Side-chain substitutions at an antibody interface with a LuxR family regulator

The surface considered here belongs to a LuxR family transcriptional regulator from Actinomycetes. It is largely helical, with charged side chains lying between patches of leucine, valine and proline, and it is covered by the heavy and light variable domains of an antibody Fv. All structures and binding outcomes below are computational estimates, and none has been measured.

Target sequence: MAAVAPGPLSALTPQQLRVARHVAEGLTNREVAAVLALSHRTVDHHLRNVFAALGIRSRVQLVHALIPLSPRPAEARR

Starting design: VH: QVQLVQSGAEVKKPGSSVKVSCKVSGGTFSNTAMNWVRQAPGQGLEWMGRILIIYGITNYAQKFQGRVTITADESTSTAYMELSSLRSEDTAVYYCARRHRTVIDSIWGQGTMVTVSS VL: DIQMTQSPSSLSASVGDRVTITCQASQDVLFLVNWYQHKPGKAPNLLISDAAYLTTGVPSRFSGSGSGTHFTFTISSLQPEDIATYYCQHTYLLNSITFGQGTKLEIK

Predicted starting complex, target first:
Amino acid sequence: MAAVAPGPLSALTPQQLRVARHVAEGLTNREVAAVLALSHRTVDHHLRNVFAALGIRSRVQLVHALIPLSPRPAEARR
Amino acid sequence: QVQLVQSGAEVKKPGSSVKVSCKVSGGTFSNTAMNWVRQAPGQGLEWMGRILIIYGITNYAQKFQGRVTITADESTSTAYMELSSLRSEDTAVYYCARRHRTVIDSIWGQGTMVTVSS
Amino acid sequence: DIQMTQSPSSLSASVGDRVTITCQASQDVLFLVNWYQHKPGKAPNLLISDAAYLTTGVPSRFSGSGSGTHFTFTISSLQPEDIATYYCQHTYLLNSITFGQGTKLEIK
Repeated sequence: MAAVAPGPLSALTPQQLRVARHVAEGLTNREVAAVLALSHRTVDHHLRNVFAALGIRSRVQLVHALIPLSPRPAEARR
Repeated sequence: QVQLVQSGAEVKKPGSSVKVSCKVSGGTFSNTAMNWVRQAPGQGLEWMGRILIIYGITNYAQKFQGRVTITADESTSTAYMELSSLRSEDTAVYYCARRHRTVIDSIWGQGTMVTVSS
Repeated sequence: DIQMTQSPSSLSASVGDRVTITCQASQDVLFLVNWYQHKPGKAPNLLISDAAYLTTGVPSRFSGSGSGTHFTFTISSLQPEDIATYYCQHTYLLNSITFGQGTKLEIK
């Protein structure tokens, strides 16, 4: 296990992270299940736990949660 | 089978813009992200950005921020990458790519050569 | 941005040899590293996903391992068709995906 990664991704187990990343790439739960060789119910379970761990309620919020925000007020204005 | 078919080669002058198209056929257009990757002669692969088509969410590599615009047109099942303020260093083969929906694999367009010469 | 540094930049090996390529990330990327094969005149081809998962249809002589900042890609018995440039790629940040500089593999 490598050193703890910064940000919200460190709150996820490896399988939760794989589910989350496939969802963030636009796959449906059925498609994620096919890719990971899991049942649809297992994917639903993992995704529910991902939402809880990240404190989010939707797939769109998941996409944004996996894209770190980089506030650049001084740099962007230059 | 899903195919990504890109627009043809282009020759451009410095300071102009290029818009490369990537048409999806044989599958669903809007369900996975479309990435743009380029390779300059003698150089490695360079990720430029992506669009998650279903939500219209774009992400650009910092190097291209401000010069690249990635868009999608669902009515024609076509994604676009536009690069402005072209320089000779932008001479490269440009690829669109996305992941396969049901297996661990990726799907790439055939590449579009863009030559920037004065 | 996260830099991905490959070693070596090029190598020459004989058919049947074991080939090892490494990739070092400038910060922790967990297991989120892919490996691509790129042959001249063709589009890049994904071989390994998430450090160790073989892409569908990829021969078992290809393998990957690692996590954190150090990753290894191995061809257990080099074949003539394996002549290509190989790239690692992290996908840890969805707004800053980065490829390594590439490793050119030739057959002696």

Binder residues carry the prefix H: or L: for the heavy or light chain, and target residues have no prefix. Numbering is sequential along each chain and follows no antibody scheme. Each variant is made from, and compared with, the best design so far, called the incumbent.

In the starting model, the light chain covers Pro14, Leu17, Arg18 and Arg21 and reaches Leu66 to Pro68 with its third loop. The heavy chain meets Val60 and Val63 through CDR-H2, and His22, Glu25, Leu27, Glu31 and Val35 through CDR-H3.

Engineered into the starting design, the H:T32K mutation tightens predicted binding. The threonine in CDR-H1 only grazes Glu25 and Leu27, whereas the lysine lies along Gly26 and Leu27, hydrogen-bonds to the Gly26 backbone and forms a salt bridge with Glu31. Its greater reach probably lets it cover this loop. H:Arg50 also gains a hydrogen bond to the Ala24 backbone, and the variant becomes the incumbent.

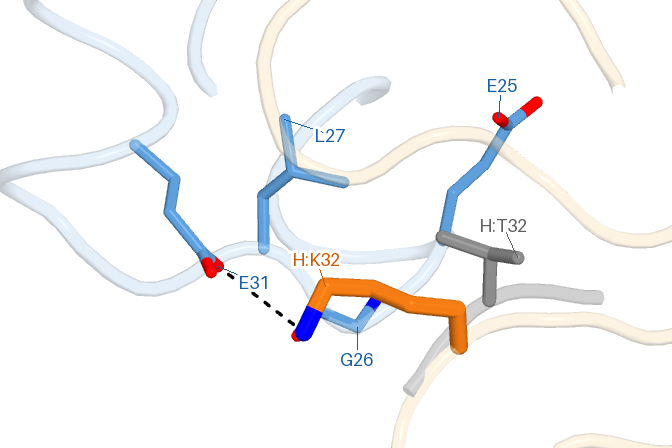
H:T32K beside Glu25, Gly26, Leu27 and Glu31, with the old side chain in gray, the new one in orange and target residues in blue. Dashes in these pictures mark polar contacts in a single prediction; some don't hold up in repeat predictions, and the text doesn't count them.

L:L93Y is worth a look, because it is predicted to impair binding severely. Leucine and tyrosine both rest against Pro68, while H:Lys32 loses its bond to Gly26 and H:Ile104 its contact with His22. The local contacts do not explain so large a penalty, and the leucine stays.

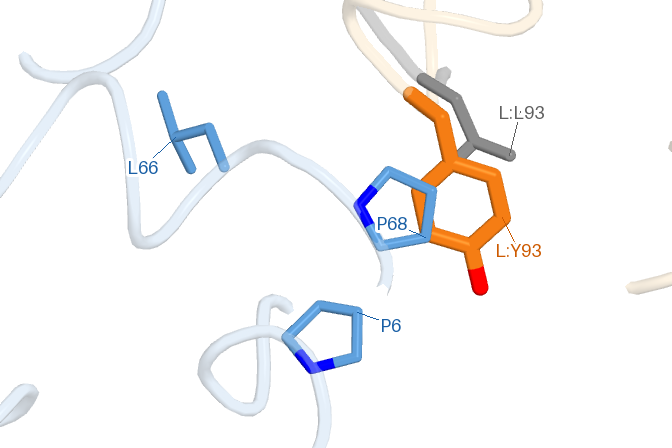
L:L93Y with Pro6, Leu66 and Pro68 of the target.

The L:L32K variant shows greatly reduced binding in the prediction. The leucine in CDR-L1 sits against Leu17 and Arg21, but the lysine variant cannot be placed reliably on the target, so its contacts are unknown. A positive charge would plausibly be unwelcome between a hydrophobic side chain and an arginine. The mutation is dropped.

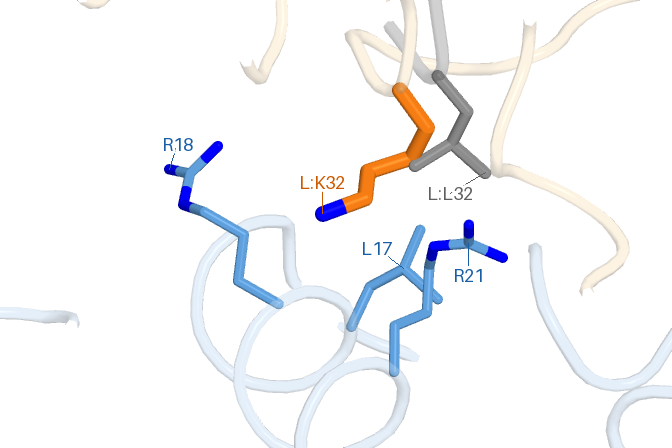
L:L32K laid onto the earlier design's pose, near Leu17, Arg18 and Arg21.

The computed effect of H:Y55W is to reduce target engagement. The tyrosine in CDR-H2 hydrogen-bonds to Arg59 and lies against Arg59, Val60 and Val63, whereas tryptophan keeps only Val60. The larger ring lacks the hydroxyl and seems to fit this helix less well, so the tyrosine is retained.

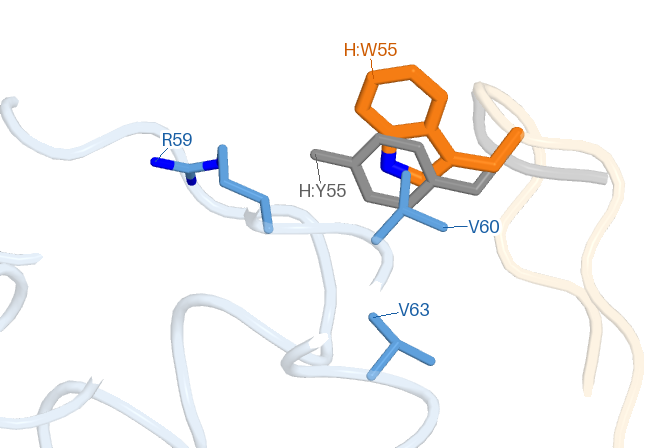
H:Y55W facing Arg59, Val60 and Val63.

L:N95W can be regarded as a downgrade to predicted binding. Asparagine touches Ile67, while tryptophan contacts Pro68 instead, and L:Leu93 loses its own hold on that proline. The indole may therefore displace a neighbour without adding useful surface. The bond from H:Lys32 to Gly26 also disappears, and the incumbent stands.

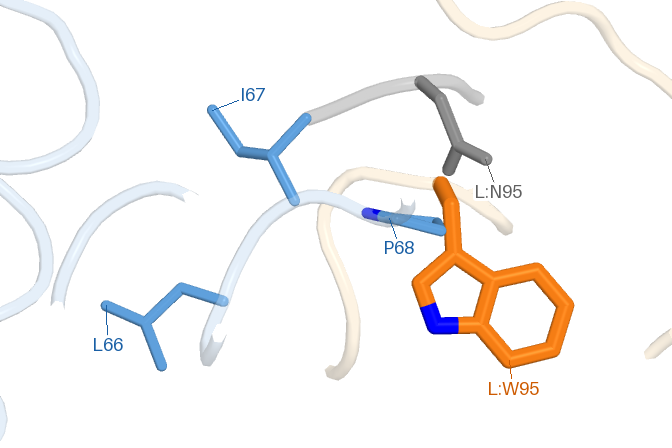
L:N95W alongside Leu66, Ile67 and Pro68.

Introduced into the incumbent, L:F31D loosens modelled binding. Phenylalanine spans Pro14, Leu17 and Arg18, but aspartate engages only Arg18, with which it forms a salt bridge. The pose shifts, L:Asp50 gains a hydrogen bond to His22, and L:Thr91 loses its side-chain bond to Arg21. The new polar contacts apparently fail to repay the loss of nonpolar cover, and the phenylalanine is kept.

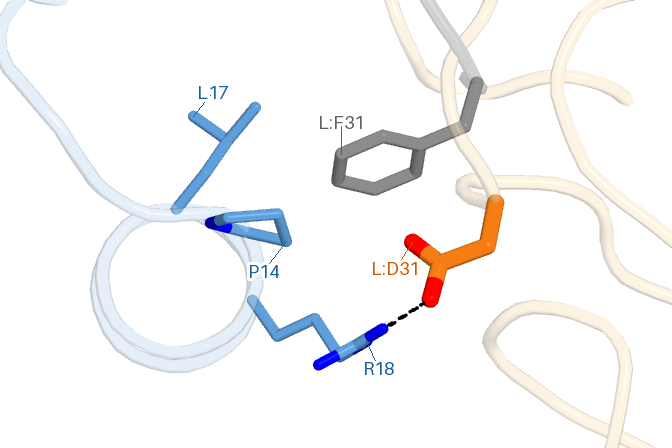
L:F31D next to Pro14, Leu17 and Arg18.

The combination of H:Y55L, H:R99T, L:F31W and L:T91E merits attention, because it sharply impairs predicted binding. H:Leu55 retains only Val63, and H:Thr99 gives up the arginine's hydrogen bond to His22 and salt bridge with Glu25. L:Trp31 covers Pro14 and Leu17 but not Arg18. L:Glu91 pairs with Arg21, yet also brings its negative charge close to Glu25. The pose shifts, and H:Lys32 leaves Gly26 and Leu27. No single mutation can be blamed, and none is carried forward.

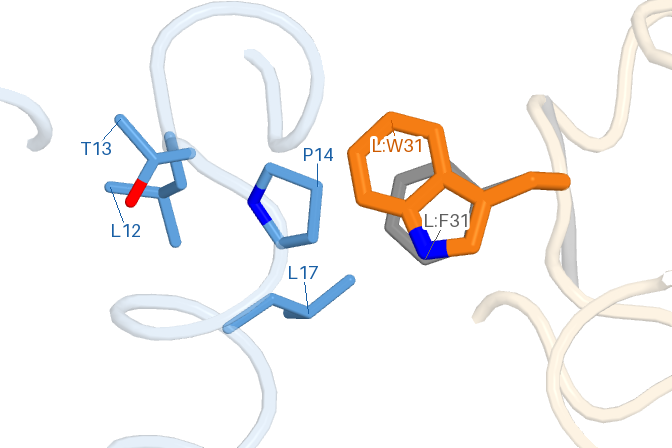
L:F31W near Leu12, Thr13, Pro14 and Leu17, with the old binder laid onto the new pose.

The variant carrying H:R50K, H:R99G, L:L30A and L:L93I shows much weaker computed binding. H:Lys50 trades the bond to the Ala24 backbone for a salt bridge with Glu25, while H:Gly99 has no side chain to maintain the arginine's interactions with His22, Glu25 and Leu27. L:Ala30 loses a faint contact with Leu9 and Leu17, and L:Ile93 leaves Pro68, merely brushing Leu66 and Ile67. The binder also moves on the target, so the penalty may have several sources. The set is discarded.

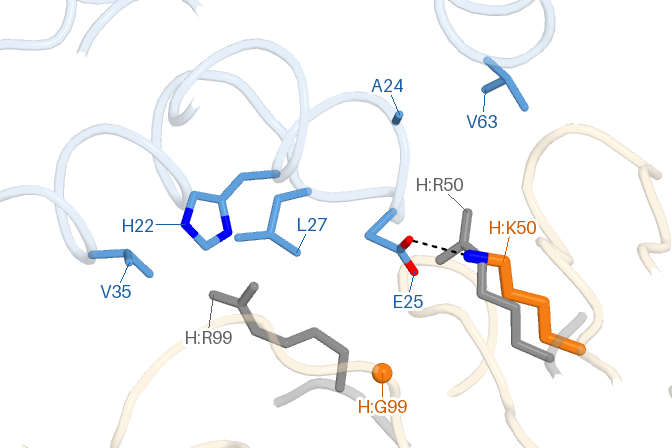
H:R99G and H:R50K among His22, Ala24, Glu25, Leu27, Val35 and Val63.

The joint effect of H:R101T, H:I104L, L:Y92G and L:L93Y is a reduction in predicted engagement. H:Thr101 lacks the salt bridge with Glu31, H:Leu104 makes no lasting contact where isoleucine met His22 and Val35, and L:Gly92 gives up Leu9. L:Tyr93 reaches Leu9 as well as Pro68, which seemingly does not offset the losses. The contributions cannot be separated, and the incumbent is unchanged.

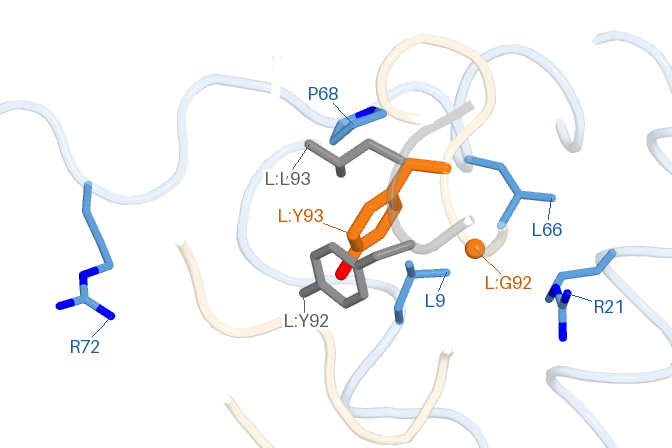
L:L93Y and L:Y92G with Leu9, Arg21, Leu66, Pro68 and Arg72.

H:R101S amounts to a downgrade in modelled binding. Serine still touches Glu31 but cannot form the arginine's salt bridge, and the links from H:Lys32 to the Gly26 backbone and from H:Ile104 to His22 are lost too. The cost in this background may come from the missing charge pair, these indirect losses or both. Serine is not adopted.

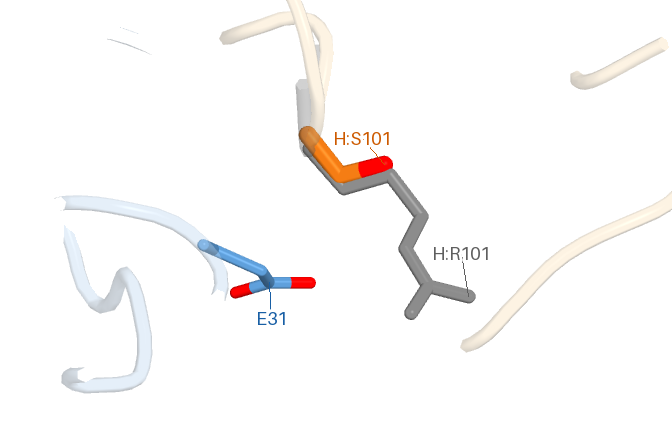
H:R101S opposite Glu31 of the target.

Engineered together into the incumbent, H:K32V, H:I53P, H:R101T and L:L93Y tighten predicted binding. H:Val32 keeps only the contact with Leu27, and H:Thr101 rests against Glu31, so neither position now forms a salt bridge with that glutamate. H:Pro53, like the isoleucine before it, has no persistent target contact, and L:Tyr93 stays on Pro68. These contacts do not account for the gain. Proline might favor a useful conformation of CDR-H2, but no variant isolates it. All four mutations pass into the new incumbent, including a tyrosine that is strongly penalized on its own.

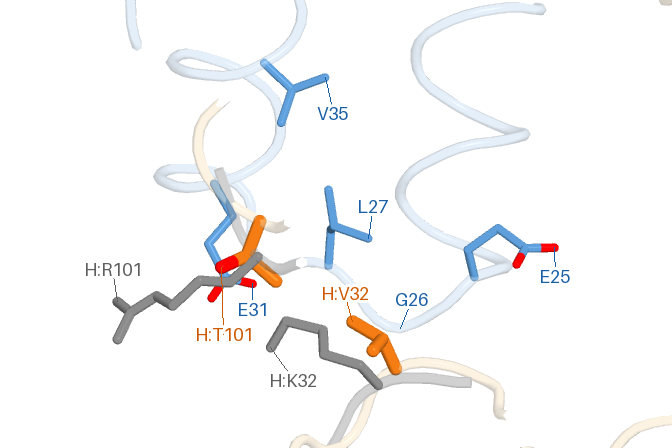
H:K32V and H:R101T around Glu25, Gly26, Leu27, Glu31 and Val35.

L:Y93S is informative, because it scarcely moves predicted binding. Serine touches Pro68 as tyrosine does, while L:Leu94 exchanges Val63 for Ile67 and L:Asn95 loses Pro68. The aromatic ring appears dispensable in this background, but with no clear gain the tyrosine remains.

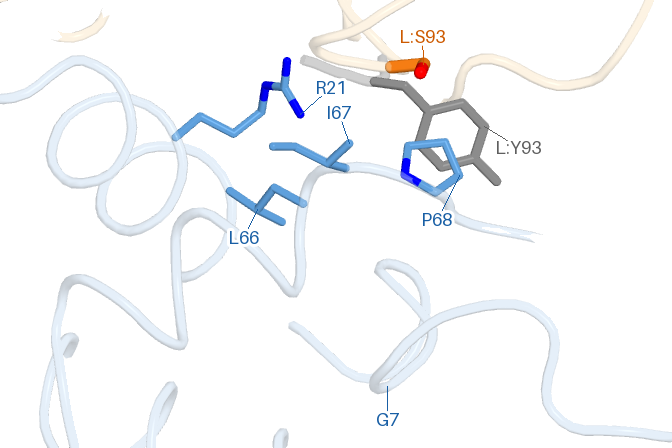
L:Y93S with Gly7, Arg21, Leu66, Ile67 and Pro68.

The H:I104L variant shows improved binding in the model. Both isomers lie against Val35, and the only added contact is between L:Leu94 and Ile67. Moving the branch point away from the backbone may ease the fit of CDR-H3, although the contacts do not establish this. Any such benefit probably depends on context, since the same leucine has no stable contact in the earlier combination. This variant becomes the incumbent.

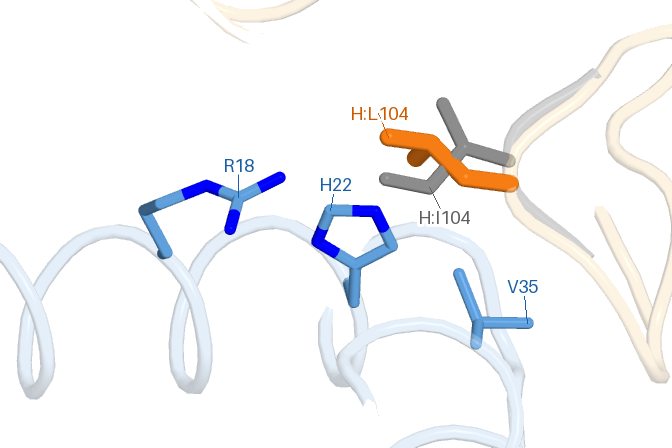
H:I104L near Arg18, His22 and Val35.

With H:T101N, computed target engagement is comparable to that of the incumbent. Asparagine keeps the contact with Glu31 and adds a hydrogen bond to it. Such a bond may do little more than replace those that both groups make with water. The threonine is retained.

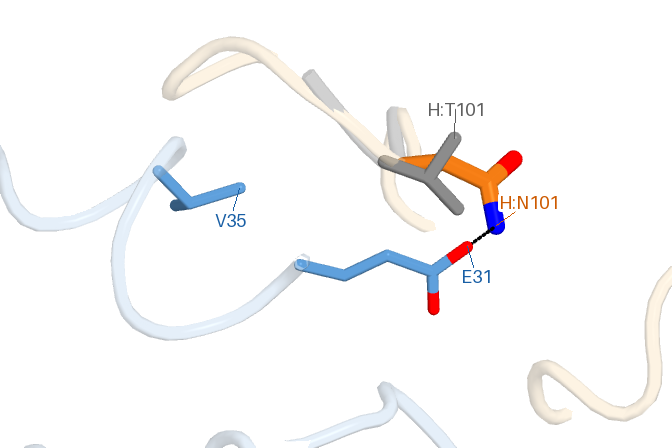
H:T101N beside Glu31 and Val35.

Taken together, H:V32H, H:T102W, L:Y92H and L:Y93V represent a downgrade to expected binding. H:His32 keeps Leu27 and hydrogen-bonds to Glu31, H:Trp102 settles against Glu31 and Ala34, and H:Asn31 gains bonds to Gly26, Leu27 and Glu31. However, L:His92 leaves Leu9, L:Val93 only skims Leu66 and Pro68, and L:Leu94 loses Val63. The H:Arg50 salt bridge with Glu25 and the H:Arg99 bond to His22 also break. Gains around Glu31 thus seem outweighed by losses elsewhere, and the set is not kept.

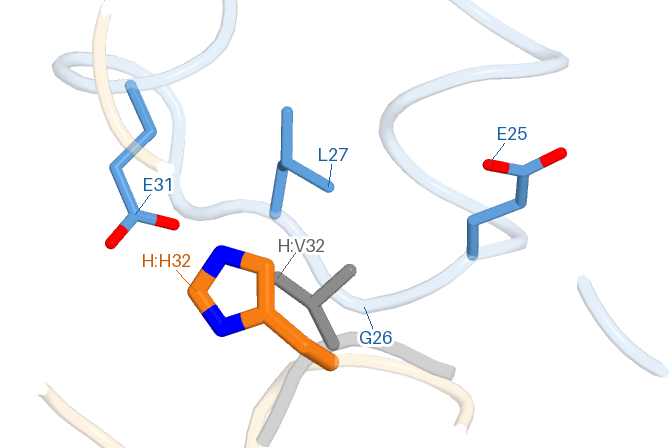
H:V32H with Glu25, Gly26, Leu27 and Glu31.

Placed in the incumbent, H:L52F loosens predicted binding. Phenylalanine meets Val63 as leucine does, and new contacts appear at Pro68, Leu69 and Pro73. Meanwhile L:Leu30 and L:Leu32 lose Leu17, and L:Leu94 loses its backbone hydrogen bond with Leu66. The extra bulk may disturb the seating of the light chain, and the leucine stays.

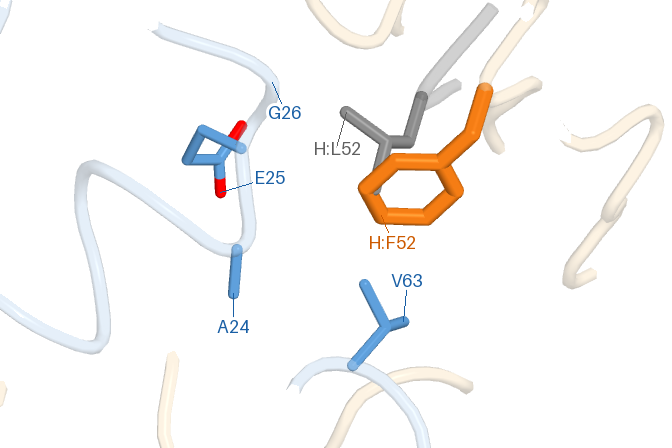
H:L52F among Ala24, Glu25, Gly26 and Val63.

L:T91N deserves a look, because it leaves modelled binding about where it was. Asparagine preserves the hydrogen bond from the binder's backbone to Arg21 and adds one from its side chain. The extra bond seems to offer little to an arginine that is already engaged, and the incumbent stands.

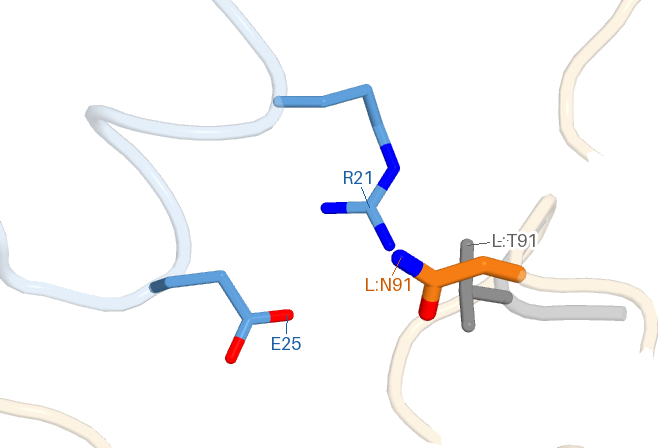
L:T91N facing Arg21 and Glu25.

The variant combining H:R99P, H:V103E, L:T91V and L:Y93L shows essentially unchanged predicted binding. H:Pro99 replaces the hydrogen bond to His22 with close contact against Glu25 and Leu27, and L:Val91 leans on Arg21 without the backbone bond. H:Glu103 remains at the fringe of Val35, and L:Leu93 stays on Pro68. H:Arg50 loses its salt bridge and L:Leu94 its contact with Val63. New packing may balance the lost interactions, but the individual effects are unresolved and the mutations are not adopted.

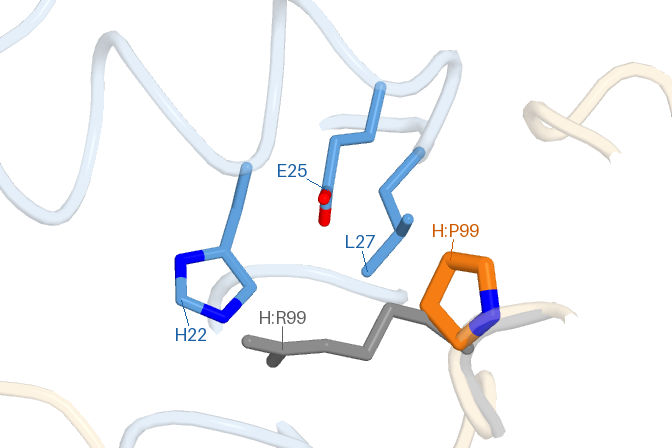
H:R99P near His22, Glu25 and Leu27.

The best design overall differs from the start by H:T32V, H:I53P, H:R101T, H:I104L and L:L93Y. It is predicted to bind far better than the starting design, and its interface is modelled with confidence.

Final design: VH: QVQLVQSGAEVKKPGSSVKVSCKVSGGTFSNVAMNWVRQAPGQGLEWMGRILPIYGITNYAQKFQGRVTITADESTSTAYMELSSLRSEDTAVYYCARRHTTVLDSIWGQGTMVTVSS VL: DIQMTQSPSSLSASVGDRVTITCQASQDVLFLVNWYQHKPGKAPNLLISDAAYLTTGVPSRFSGSGSGTHFTFTISSLQPEDIATYYCQHTYYLNSITFGQGTKLEIK

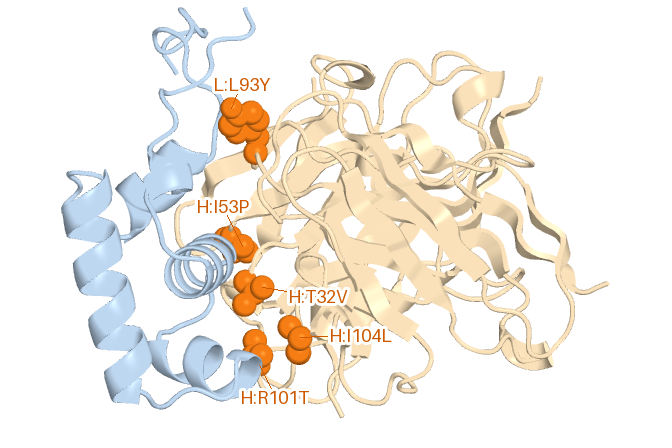
The whole final complex, with the target in pale blue, the binder in pale orange and side chains that differ from the start as orange spheres.

Against this target, the predictions favor nonpolar cover of Pro14, Leu17 and the adjacent arginines by L:Phe31 and L:Leu32, where the charged replacements tried are unfavorable. At Val60 and Val63 they prefer H:Tyr55 and H:Leu52 to bulkier side chains. Along Leu66 to Pro68, L:Leu94 supplies hydrophobic contact and a backbone hydrogen bond, and the compact L:Asn95 fares better than tryptophan. The best model also places aliphatic residues on Leu27 and Val35, namely H:Val32 and H:Leu104, although only the leucine's benefit is shown in isolation. L:Tyr92 covers Leu9, and both combinations that replace it fare worse.

The polar contacts in that model join L:Asp50 to Arg18, the L:Thr91 backbone to Arg21, H:Arg99 to His22, and H:Arg50 and the H:Ala33 backbone to Glu25. Some of these can be exchanged for packing at little predicted cost, and additional hydrogen bonds to Glu31 or Arg21 bring no clear gain. The predictions therefore favor side chains of fitting size across the hydrophobic patches, judged in the background that will carry them, and disfavor giving up that coverage for an extra charge pair or a larger ring.